The target is a DUF7660 domain-containing protein from Nonomuraea glycinis.

Target sequence: MDLVTDTERIVTREDLANFVAALAAAADSPEVDEWENNNLPRFLDGLSGWLYGMRGYFVNQGLNEPEQPSWKLVGEMLAAATLYE

Starting antibody Fv, numbered sequentially along each chain: VH: EVKLVESGGGLGQPGGSLRLSCATSGFKFSTANMNWARQPPGKALEWLGFIFQYGPIKTTEYSASVKGRFTISRDNSQGILYLQMNTLRAEDSATYYCARKKQRALLYWGQGTSVTVSS VL: DVLMTQTPLSLPVSLGDQASISCRFSQSVPEVVLKRVLEWYLQKSGQSPKLLIYKASNRASGVPDRFSGSGSGTDFTLKISRVEAEDLGVYYCFQSLYDTSTFGGGTKLEIK

A model of the two together, with the target as the first chain:
């Protein structure tokens, strides 16, 4: 299952909740072995690093960084946190 | 064993172009945070940029010194990182390194490839 | 791009001396954050850089305990308690806080 592809379908809070449940299931499965950030300290480091560097994500798409995250953006940052170093 | 090998260096002309390659093995390349750096002869190391991609989640960024002239790209099927160098200048003469970031640090480095741009 | 001010640029020593190299971060960011993104690298002549210290104070694998890193606020220090011949080369601090990263200007550790 490609969890990052599922972020494209996140529109509502409930969509995000379903995505996070799927992420939890992946963490509880052999799929977690493909995560670079597969324990809590590493996951939080990945999330923090993504948030600090996230300006590039918007700039590379020709967009302004939003003042408030969409439900989709929250899903994207959580997906990135599994691998971002 | 993680391995990074740069190639494609050589002699360039001012205003011209060169493309450098970094062949990789020993790790999952497709989601790795890959970086380029350089070192002019007798001068300090300079970070040039990075690329990270996880499906549609993609980010790149460049140092101010090369932004707009250099482009980092990757071929995930072959495990190759690229640096496209356009509008070459004499100050781009340097040894160029690829590096893989792991847990926020540039842990793995190639041995470098030399670029000389005639003055 | 964030500036890293590294001093001194050249550090002549005798073998067995203590050595101290400093790096200052140009932006006011909480110390706990800077410590997670600050590294030290050594580049010996003709070689690629090698990681010495990550997260400001953690030694990389195989790095002798005569190397130590510390910091307070935006100021960070690499210390070598007794310099050996294998320690000679150029030391760089490095930061990766935001989407761009920077090396310090380097410190050449060399024999007097």
């Amino acid at each position: 299952m490609d969890l990052v592809t599922d972020t494209e379908r996140i529109v509502t809070r409930e969509d995000l909740a379903n995505f996070v449940a799927a992420l939890a299931a992946a963490a509880d499965s052999p799929e977690v072995d493909e995560w670079e950030n597969n324990n809590l300290p590493r996951f939080l480091d990945g999330l923090s690093g993504w948030l600090y560097g996230m300006r590039g994500y918007f700039v590379n798409q020709g967009l302004n960084e939003p003042e408030q995250p969409s439900w989709k953006l929250v899903g994207e940052m959580l997906a990135a946190a599994t691998l971002y170093e | 064993e993680v391995k990074l090998v740069e190639s494609g260096g050589g002699l360039g002309q001012p205003g011209g172009s060169l493309r450098l390659s970094c062949a990789t093995s020993g790790f999952k390349f497709s989601t790795a945070n890959m970086n380029w750096a350089r070192q002019p002869p007798g001068k300090a190391l300079e970070w040039l940029g990075f690329i990270f991609q996880y499906g549609p989640i993609k980010t790149t960024e460049y140092s101010a010194s090369v932004k707009g002239r250099f482009t980092i790209s990757r071929d995930n099927s072959q495990g190759i990182l690229y640096l496209q160098m356009n509008t070459l200048r004499a100050e781009d003469s340097a040894t160029y390194y690829c590096a893989r970031k792991k847990q926020r640090a540039l842990l793995y480095w190639g041995q470098g490839t030399s670029v000389t741009v005639s003055s | 791009d964030v500036l890293m001010t590294q001093t001194p640029l050249s550090l002549p020593v005798s073998l067995g001396d203590q050595a101290s190299i400093s790096c200052r971060f140009s932006q006011s960011v909480p110390e706990v954050v800077l410590k997670r993104v600050l590294e030290w690298y050594l580049q010996k002549s003709g070689q690629s850089p090698k990681l010495l210290i990550y997260k400001a104070s953690n030694r990389a694998s195989g790095v002798p305990d005569r190397f130590s890193g510390s910091g307070s606020g935006t100021d960070f220090t690499l210390k070598i308690s007794r310099v050996e011949a294998e320690d000679l080369g150029v030391y760089y601090c490095f930061q990766s806080l935001y989407d761009t990263s920077t090396f310090g200007g380097g410190t050449k550790l060399e024999i007097k």

All structures and outcomes here came from a predictive model, and none was measured in an assay.

## Step 1: VL Asp99Gln

VL Asp99Gln, in CDR-L3, left predicted affinity about the same. The aspartate had packed against target Gly53 and formed a salt bridge with target Arg55. Glutamine gave up the charge pairing but lay against both residues, which suggested that a neutral polar side chain could serve here too. The starting design remained the baseline.

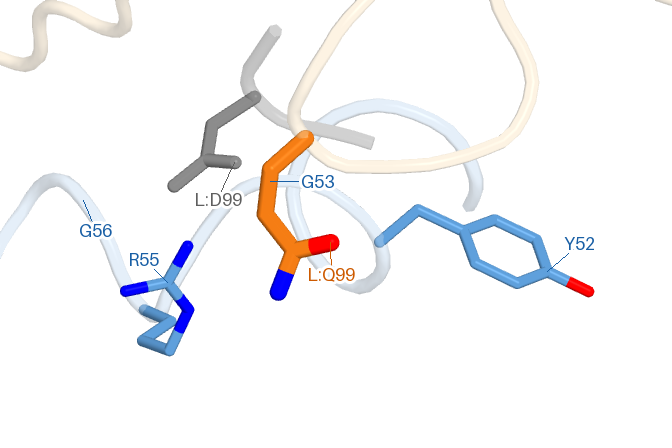
VL Asp99Gln near target Tyr52, Gly53, Arg55 and Gly56, with the old side chain gray, the new one orange and target residues blue. These views use one predicted model apiece and draw its polar contacts as dashes; the description keeps to bonds found in a majority of the models.

## Step 2: VH Arg100Ser and VL Tyr98Gln

With VH Arg100Ser and VL Tyr98Gln together, computed binding hardly moved. In CDR-H3, serine kept no steady contact where arginine had made salt bridges to target Glu36 and Glu85. In CDR-L3, glutamine only grazed target Tyr52, which the tyrosine had packed against. New contacts from VH Asn33 and VH Lys101 to target Glu85 may have offset these losses. Neither substitution was kept.

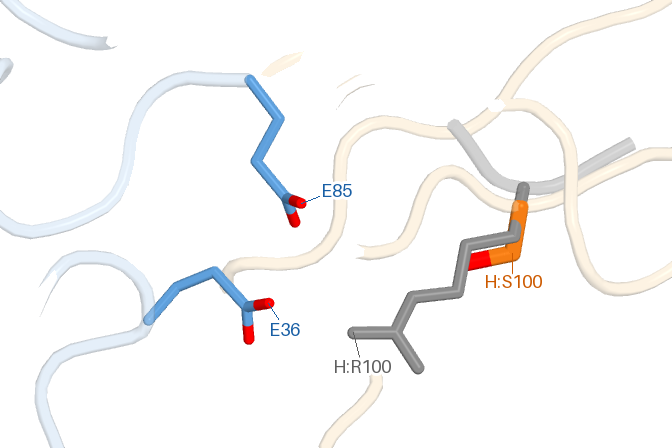
VH Arg100Ser with target Glu36 and Glu85.

## Step 3: VH Arg104Ala and VL Val33Pro

The combination of VH Arg104Ala and VL Val33Pro was expected to enhance affinity, and it became the baseline. VH Arg104 had bonded to target Glu85 through its backbone, so alanine could keep a hydrogen bond there without the long, charged side chain. Proline packed on target Tyr52 as valine had, and may have stiffened CDR-L1. Nearby, VH Lys101 gained a hydrogen bond to the backbone of target Glu85, while VH Lys102 shifted its packing from that residue to target Glu36. Neither substitution was tested alone, so the credit belonged to the pair.

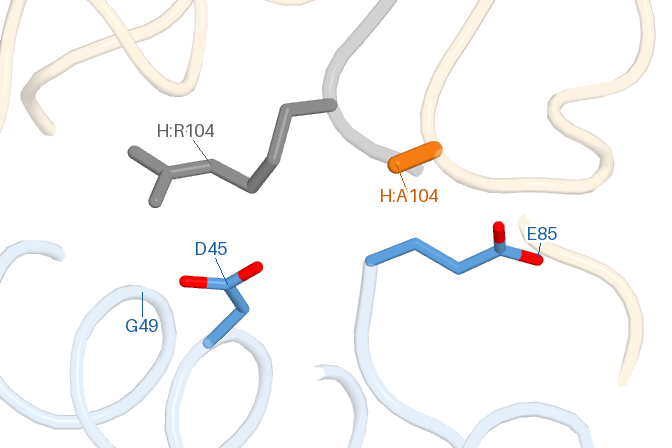
VH Arg104Ala with target Asp45, Gly49 and Glu85.

## Step 4: VH Asn33Ile and VH Gln103Arg

VH Asn33Ile with VH Gln103Arg performed about as well as the baseline in silico. Isoleucine, in CDR-H1, packed against target Tyr84 and Glu85, whereas asparagine had only brushed the glutamate. Arginine kept the backbone hydrogen bonds from VH position 103 to target Glu36 and Glu85, but put a positive charge beside target Arg42. Better packing and charge repulsion may have cancelled out. The baseline stayed as it was.

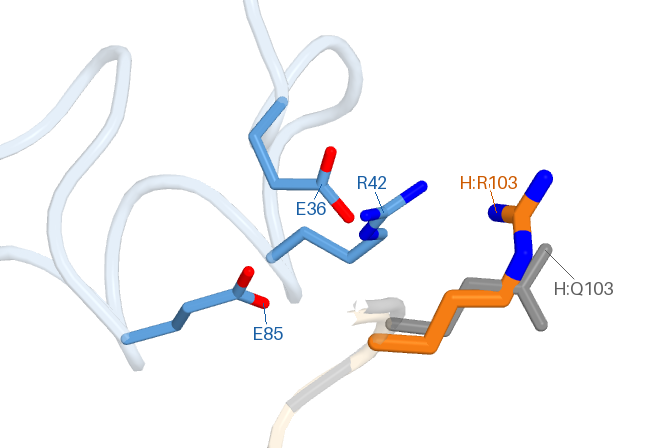
VH Gln103Arg with target Glu36, Arg42 and Glu85.

## Step 5: VH Lys58Pro and VH Gln103Glu

Predicted affinity increased with VH Lys58Pro and VH Gln103Glu, and both were carried forward. The CDR-H2 lysine had made only glancing contact with target Tyr57 and Asn60. With proline there, the backbone hydrogen-bonded to target Asn60, perhaps because the ring held the loop in a suitable shape.

Glutamate kept the backbone bond to target Glu85 and lost the one to target Glu36. Its negative charge plausibly suited the neighborhood of target Arg42, although no salt bridge appeared in this model. VH Thr31 and VH Tyr54 also gained hydrogen bonds, to target Glu36 and the backbone of target Leu3 respectively. The gain could not be assigned to either substitution alone.

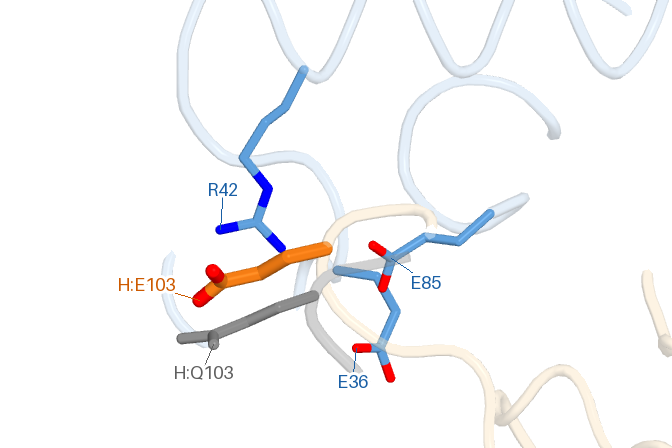
VH Gln103Glu with target Glu36, Arg42 and Glu85.

## Step 6: VH Asn33Thr

On its own, VH Asn33Thr outperformed the baseline in silico and replaced it. Asparagine had scarcely reached target Tyr84 and Glu85, but threonine packed on the glutamate and hydrogen-bonded to its backbone. Threonine branches close to the main chain like the isoleucine of step 4, and its hydroxyl can also form a hydrogen bond, a combination that probably suited this spot. Around target Arg42, VH Glu103 now formed a salt bridge and VH Lys102 no longer sat close enough to register as an opposing positive charge.

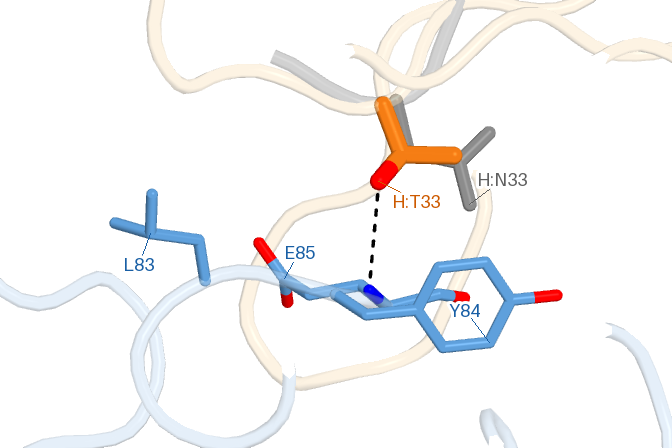
VH Asn33Thr with target Leu83, Tyr84 and Glu85.

## Step 7: VH Phe52Trp and VH Glu103Tyr

Computed binding went down when VH Phe52Trp was combined with VH Glu103Tyr, so both were dropped. The CDR-H2 phenylalanine had packed against a largely hydrophobic patch of target Trp50, Ala80, Leu83 and Tyr84. The larger tryptophan lost the leucine contact, and VH Pro58 lost its backbone bond to target Asn60. Tyrosine lay against target Arg42 but could not replace the glutamate's salt bridge. A poorer ring fit, the missing charge or both could have been responsible.

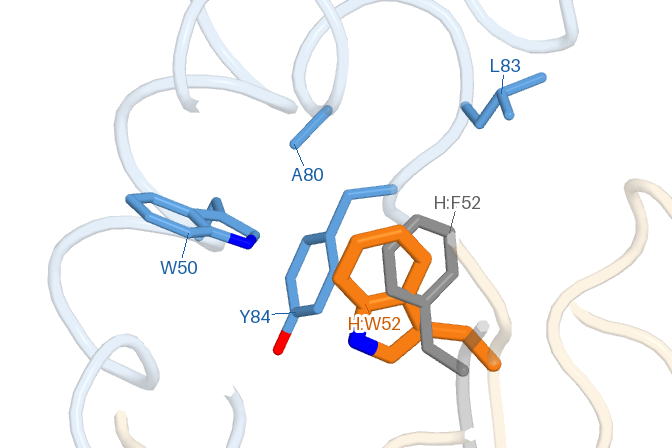
VH Phe52Trp with target Trp50, Ala80, Leu83 and Tyr84.

## Step 8: VH Ala32Tyr and VH Gly55Val

VH Ala32Tyr plus VH Gly55Val made the design less likely to bind, by the model. Both small residues had been at the edge of contact, and their replacements reached further, tyrosine to target Glu36 and valine to target Thr5. However, VH Thr31 and VH Tyr54 lost their hydrogen bonds to target Glu36 and Leu3, and VH Thr33 stopped packing on target Glu85. The added bulk may have displaced CDR-H1 and CDR-H2, and glycine may have allowed a backbone shape that valine resists. The pair was discarded.

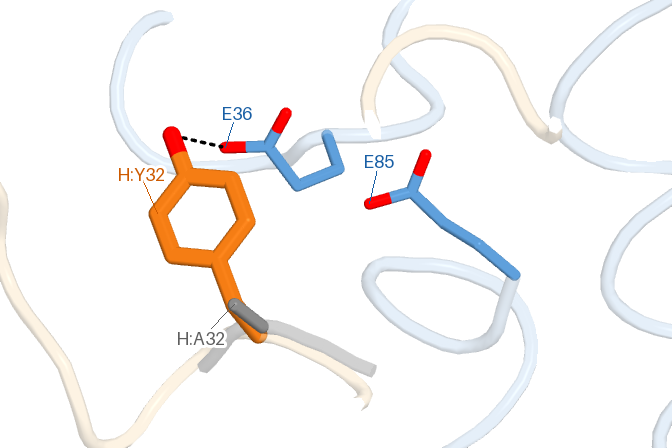
VH Ala32Tyr with target Glu36 and Glu85.

## Step 9: VH Lys28Asn and VH Phe52Tyr

Neither a gain nor a loss in affinity was predicted for VH Lys28Asn with VH Phe52Tyr. VH position 28 stayed on the fringe near target Glu36. Tyrosine kept the packing on target Trp50 and Tyr84 and added a hydrogen bond to the tryptophan, but lost target Ala80 and Leu83. This looked like an even trade of hydrophobic contact for a polar one, and the baseline was retained.

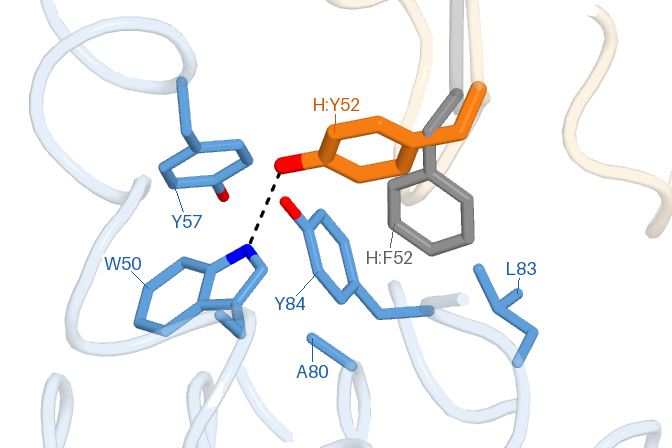
VH Phe52Tyr with target Trp50, Tyr57, Ala80, Leu83 and Tyr84.

## Step 10: VL Leu97Ile

The single substitution VL Leu97Ile made no clear difference to computed binding and was not adopted. Leucine had packed on target Tyr52, while isoleucine, which branches nearer the backbone, made only marginal contact. With VL Pro33 and VL Tyr98 also packing on that ring in the baseline, one weakened contact may have been affordable.

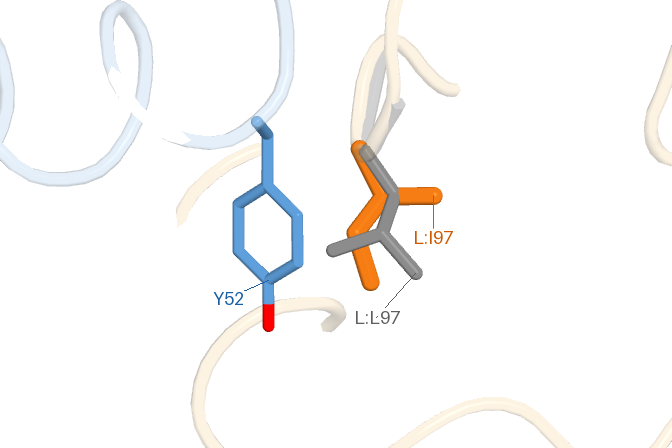
VL Leu97Ile with target Tyr52.

## Step 11: VH Thr31Asn and VH Thr59Trp

VH Thr31Asn and VH Thr59Trp together were expected to reduce affinity, and neither was kept. Asparagine preserved the packing on target Glu36 and Leu83, but its hydrogen bond went to the backbone of target Glu34 instead of to Glu36. VH Thr59 had rested against target Trp50, Gly56 and Tyr57. Tryptophan lost the first of these and spread onto target Gly53, Asn60 and Tyr84, while VH Ile57 came away from target Asn60 and Gln61. The large ring may have won its contacts at its neighbors' expense, though the pairing left the cause uncertain.

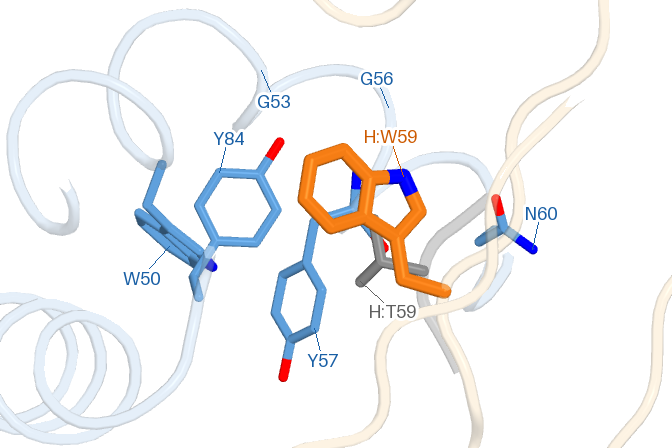
VH Thr59Trp with target Trp50, Gly53, Gly56, Tyr57, Asn60 and Tyr84.

## Step 12: VH Thr59Ile

Predicted affinity decreased with VH Thr59Ile alone, so threonine stayed. Isoleucine packed on the same target residues, Trp50, Gly56 and Tyr57, so its own contacts did not explain the drop. The losses lay elsewhere: the hydrogen bond from VH Thr60 to target Asn60, and the packing of VH Tyr54 on target Glu76 and VL Asp99 on target Gly53. Taken with step 11, this suggested that a larger, more hydrophobic side chain here disturbed the surrounding fit.

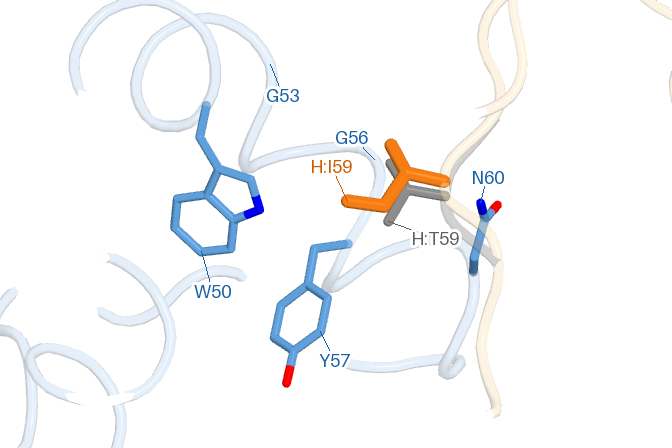
VH Thr59Ile with target Trp50, Gly53, Gly56, Tyr57 and Asn60.

## Step 13: VH Lys101Arg and VH Lys102Arg

After VH Lys101Arg and VH Lys102Arg, the design was about as likely to bind as before, by the model. VH Arg101 reproduced the lysine's packing and hydrogen bond at target Glu85. VH Arg102 kept the salt bridge to target Glu36 and added a bond to its backbone, but also approached the positive charge of target Arg42. Either basic residue seemed to serve at these positions, and the lysines stayed.

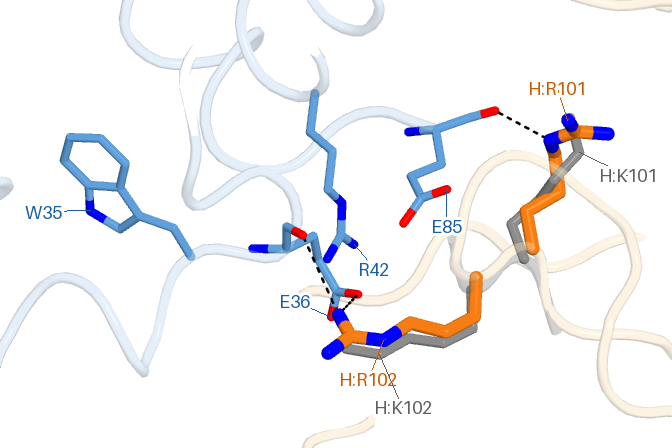
VH Lys101Arg and VH Lys102Arg with target Trp35, Glu36, Arg42 and Glu85.

## Step 14: VH Lys28Asn and VH Ala104Tyr

Pairing VH Lys28Asn with VH Ala104Tyr left computed binding roughly level. The asparagine again did little more than graze target Glu36. Tyrosine gave up alanine's backbone bond to target Glu85, packed on target Arg42 and Asp45, and hydrogen-bonded to the aspartate. Those same target residues lost their salt bridges to VH Glu103 and VL Lys55, so the new contacts apparently just replaced existing ones. The baseline did not change.

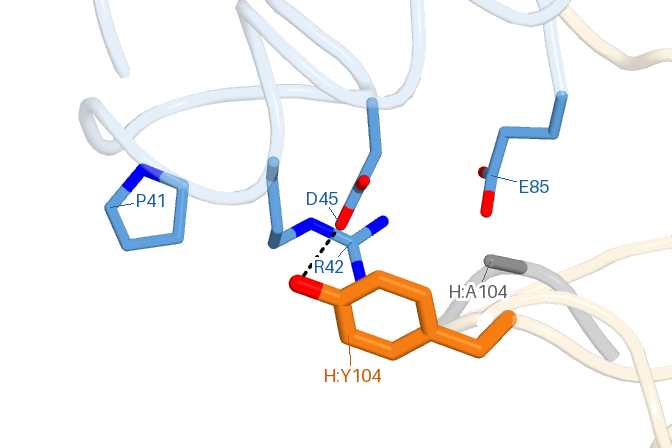
VH Ala104Tyr with target Pro41, Arg42, Asp45 and Glu85.

## Step 15: VL Leu97Ala and VL Asp99Leu

The design carrying VL Leu97Ala and VL Asp99Leu underperformed by a wide margin in silico and was set aside. Alanine hardly reached target Tyr52. The new leucine packed on target Tyr52 and Gly53 but lost the salt bridge to target Arg55. The disturbance extended to VH, where Thr59 left target Trp50 and Gly56, and Thr31 lost its bond to target Glu36.

Steps 1 and 10 had tolerated losing the salt bridge and weakening the tyrosine contact separately. The cost here may therefore have come from losing both at once, or from the more drastic chemistry of a truncated side chain and a nonpolar replacement for aspartate.

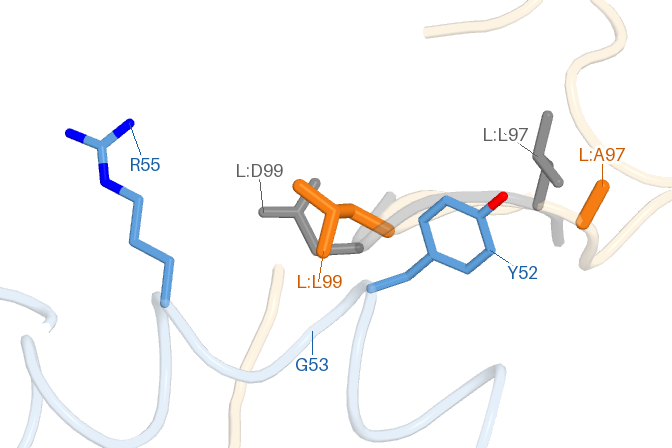
VL Leu97Ala and VL Asp99Leu with target Tyr52, Gly53 and Arg55.

## Step 16: VH Pro58His and VH Thr59Trp

VH Pro58His with VH Thr59Trp lowered predicted affinity, and the baseline was kept. Histidine lost proline's backbone bond to target Asn60 and only skimmed target Tyr57. Tryptophan retained threonine's contacts and added target Gly53 and Tyr84, but VH Thr31 and VH Thr33 lost their hydrogen bonds to target Glu36 and Glu85. This fitted the idea that bulk at VH position 59 unsettled the interface, though removing the proline could also have contributed.

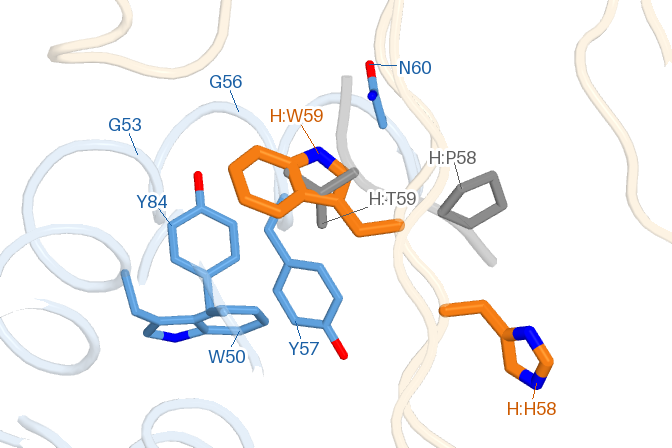
VH Pro58His and VH Thr59Trp with target Trp50, Gly53, Gly56, Tyr57, Asn60 and Tyr84.

## Step 17: VH Thr31Val and VH Lys102Arg

Computed binding held steady with VH Thr31Val and VH Lys102Arg, which were not carried forward. Valine, similar in shape to threonine, kept the packing on target Glu36 and Leu83 without the hydrogen bond, suggesting that this bond was dispensable. As in step 13, arginine maintained the salt bridge to target Glu36 while sitting near target Arg42.

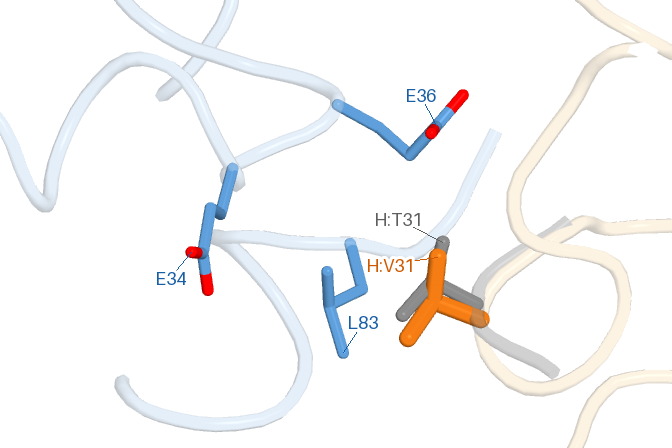
VH Thr31Val with target Glu34, Glu36 and Leu83.

## The final design and what the predictions favored

The best design came from step 6 and carried VH Asn33Thr, VH Lys58Pro, VH Gln103Glu, VH Arg104Ala and VL Val33Pro. Its predicted affinity was far higher than that of the starting design, and the model was confident in its interface.

Final sequence: VH: EVKLVESGGGLGQPGGSLRLSCATSGFKFSTATMNWARQPPGKALEWLGFIFQYGPIPTTEYSASVKGRFTISRDNSQGILYLQMNTLRAEDSATYYCARKKEAALLYWGQGTSVTVSS VL: DVLMTQTPLSLPVSLGDQASISCRFSQSVPEVPLKRVLEWYLQKSGQSPKLLIYKASNRASGVPDRFSGSGSGTDFTLKISRVEAEDLGVYYCFQSLYDTSTFGGGTKLEIK

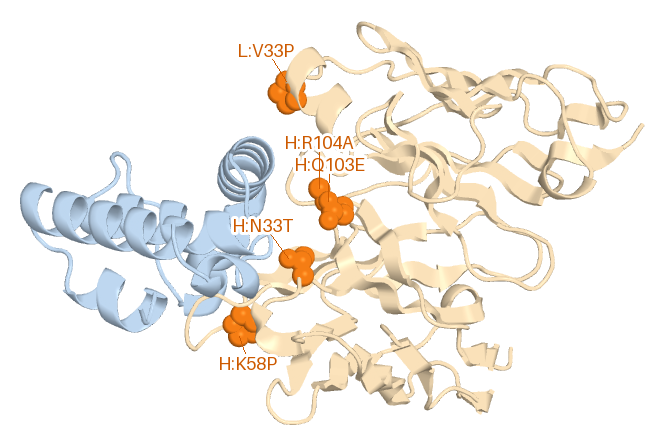
The whole final complex, with the target pale blue, the binder pale orange and side chains that differ from the start as orange spheres.

Around target Glu36 and Glu85, the predictions favored threonine at VH 33, the only substitution shown to help on its own. Basic residues at VH 100 to 102 complemented these glutamates, although VH Arg100 appeared replaceable. Beside target Arg42, they favored glutamate at VH 103 and alanine at VH 104, each introduced as part of a pair.

CDR-H2 supplied much of the packing. VH Phe50 and VH Phe52 covered the patch around target Tyr84, where tyrosine also served at VH 52, and VH Tyr54 lay against target Leu3, Val4 and Ala79. Along the target helix bearing Gly56 and Asn60, the model preferred proline at VH 58 and a small polar threonine at VH 59.

On VL, the favored arrangement was Pro33, Leu97 and Tyr98 against target Tyr52, with VL Arg36 and VL Lys55 paired to target Asp45, and aspartate or glutamine at VL 99 facing target Arg55.

The predictions argued most strongly against shortening VL 97 while making VL 99 nonpolar. They also disfavored larger hydrophobic residues at VH 59, added bulk at VH 32 and 55 together, and tryptophan at VH 52 combined with tyrosine at VH 103. Bigger side chains often reached more of this target while displacing existing contacts, and the model favored compact residues that let the loop backbones hydrogen-bond to it.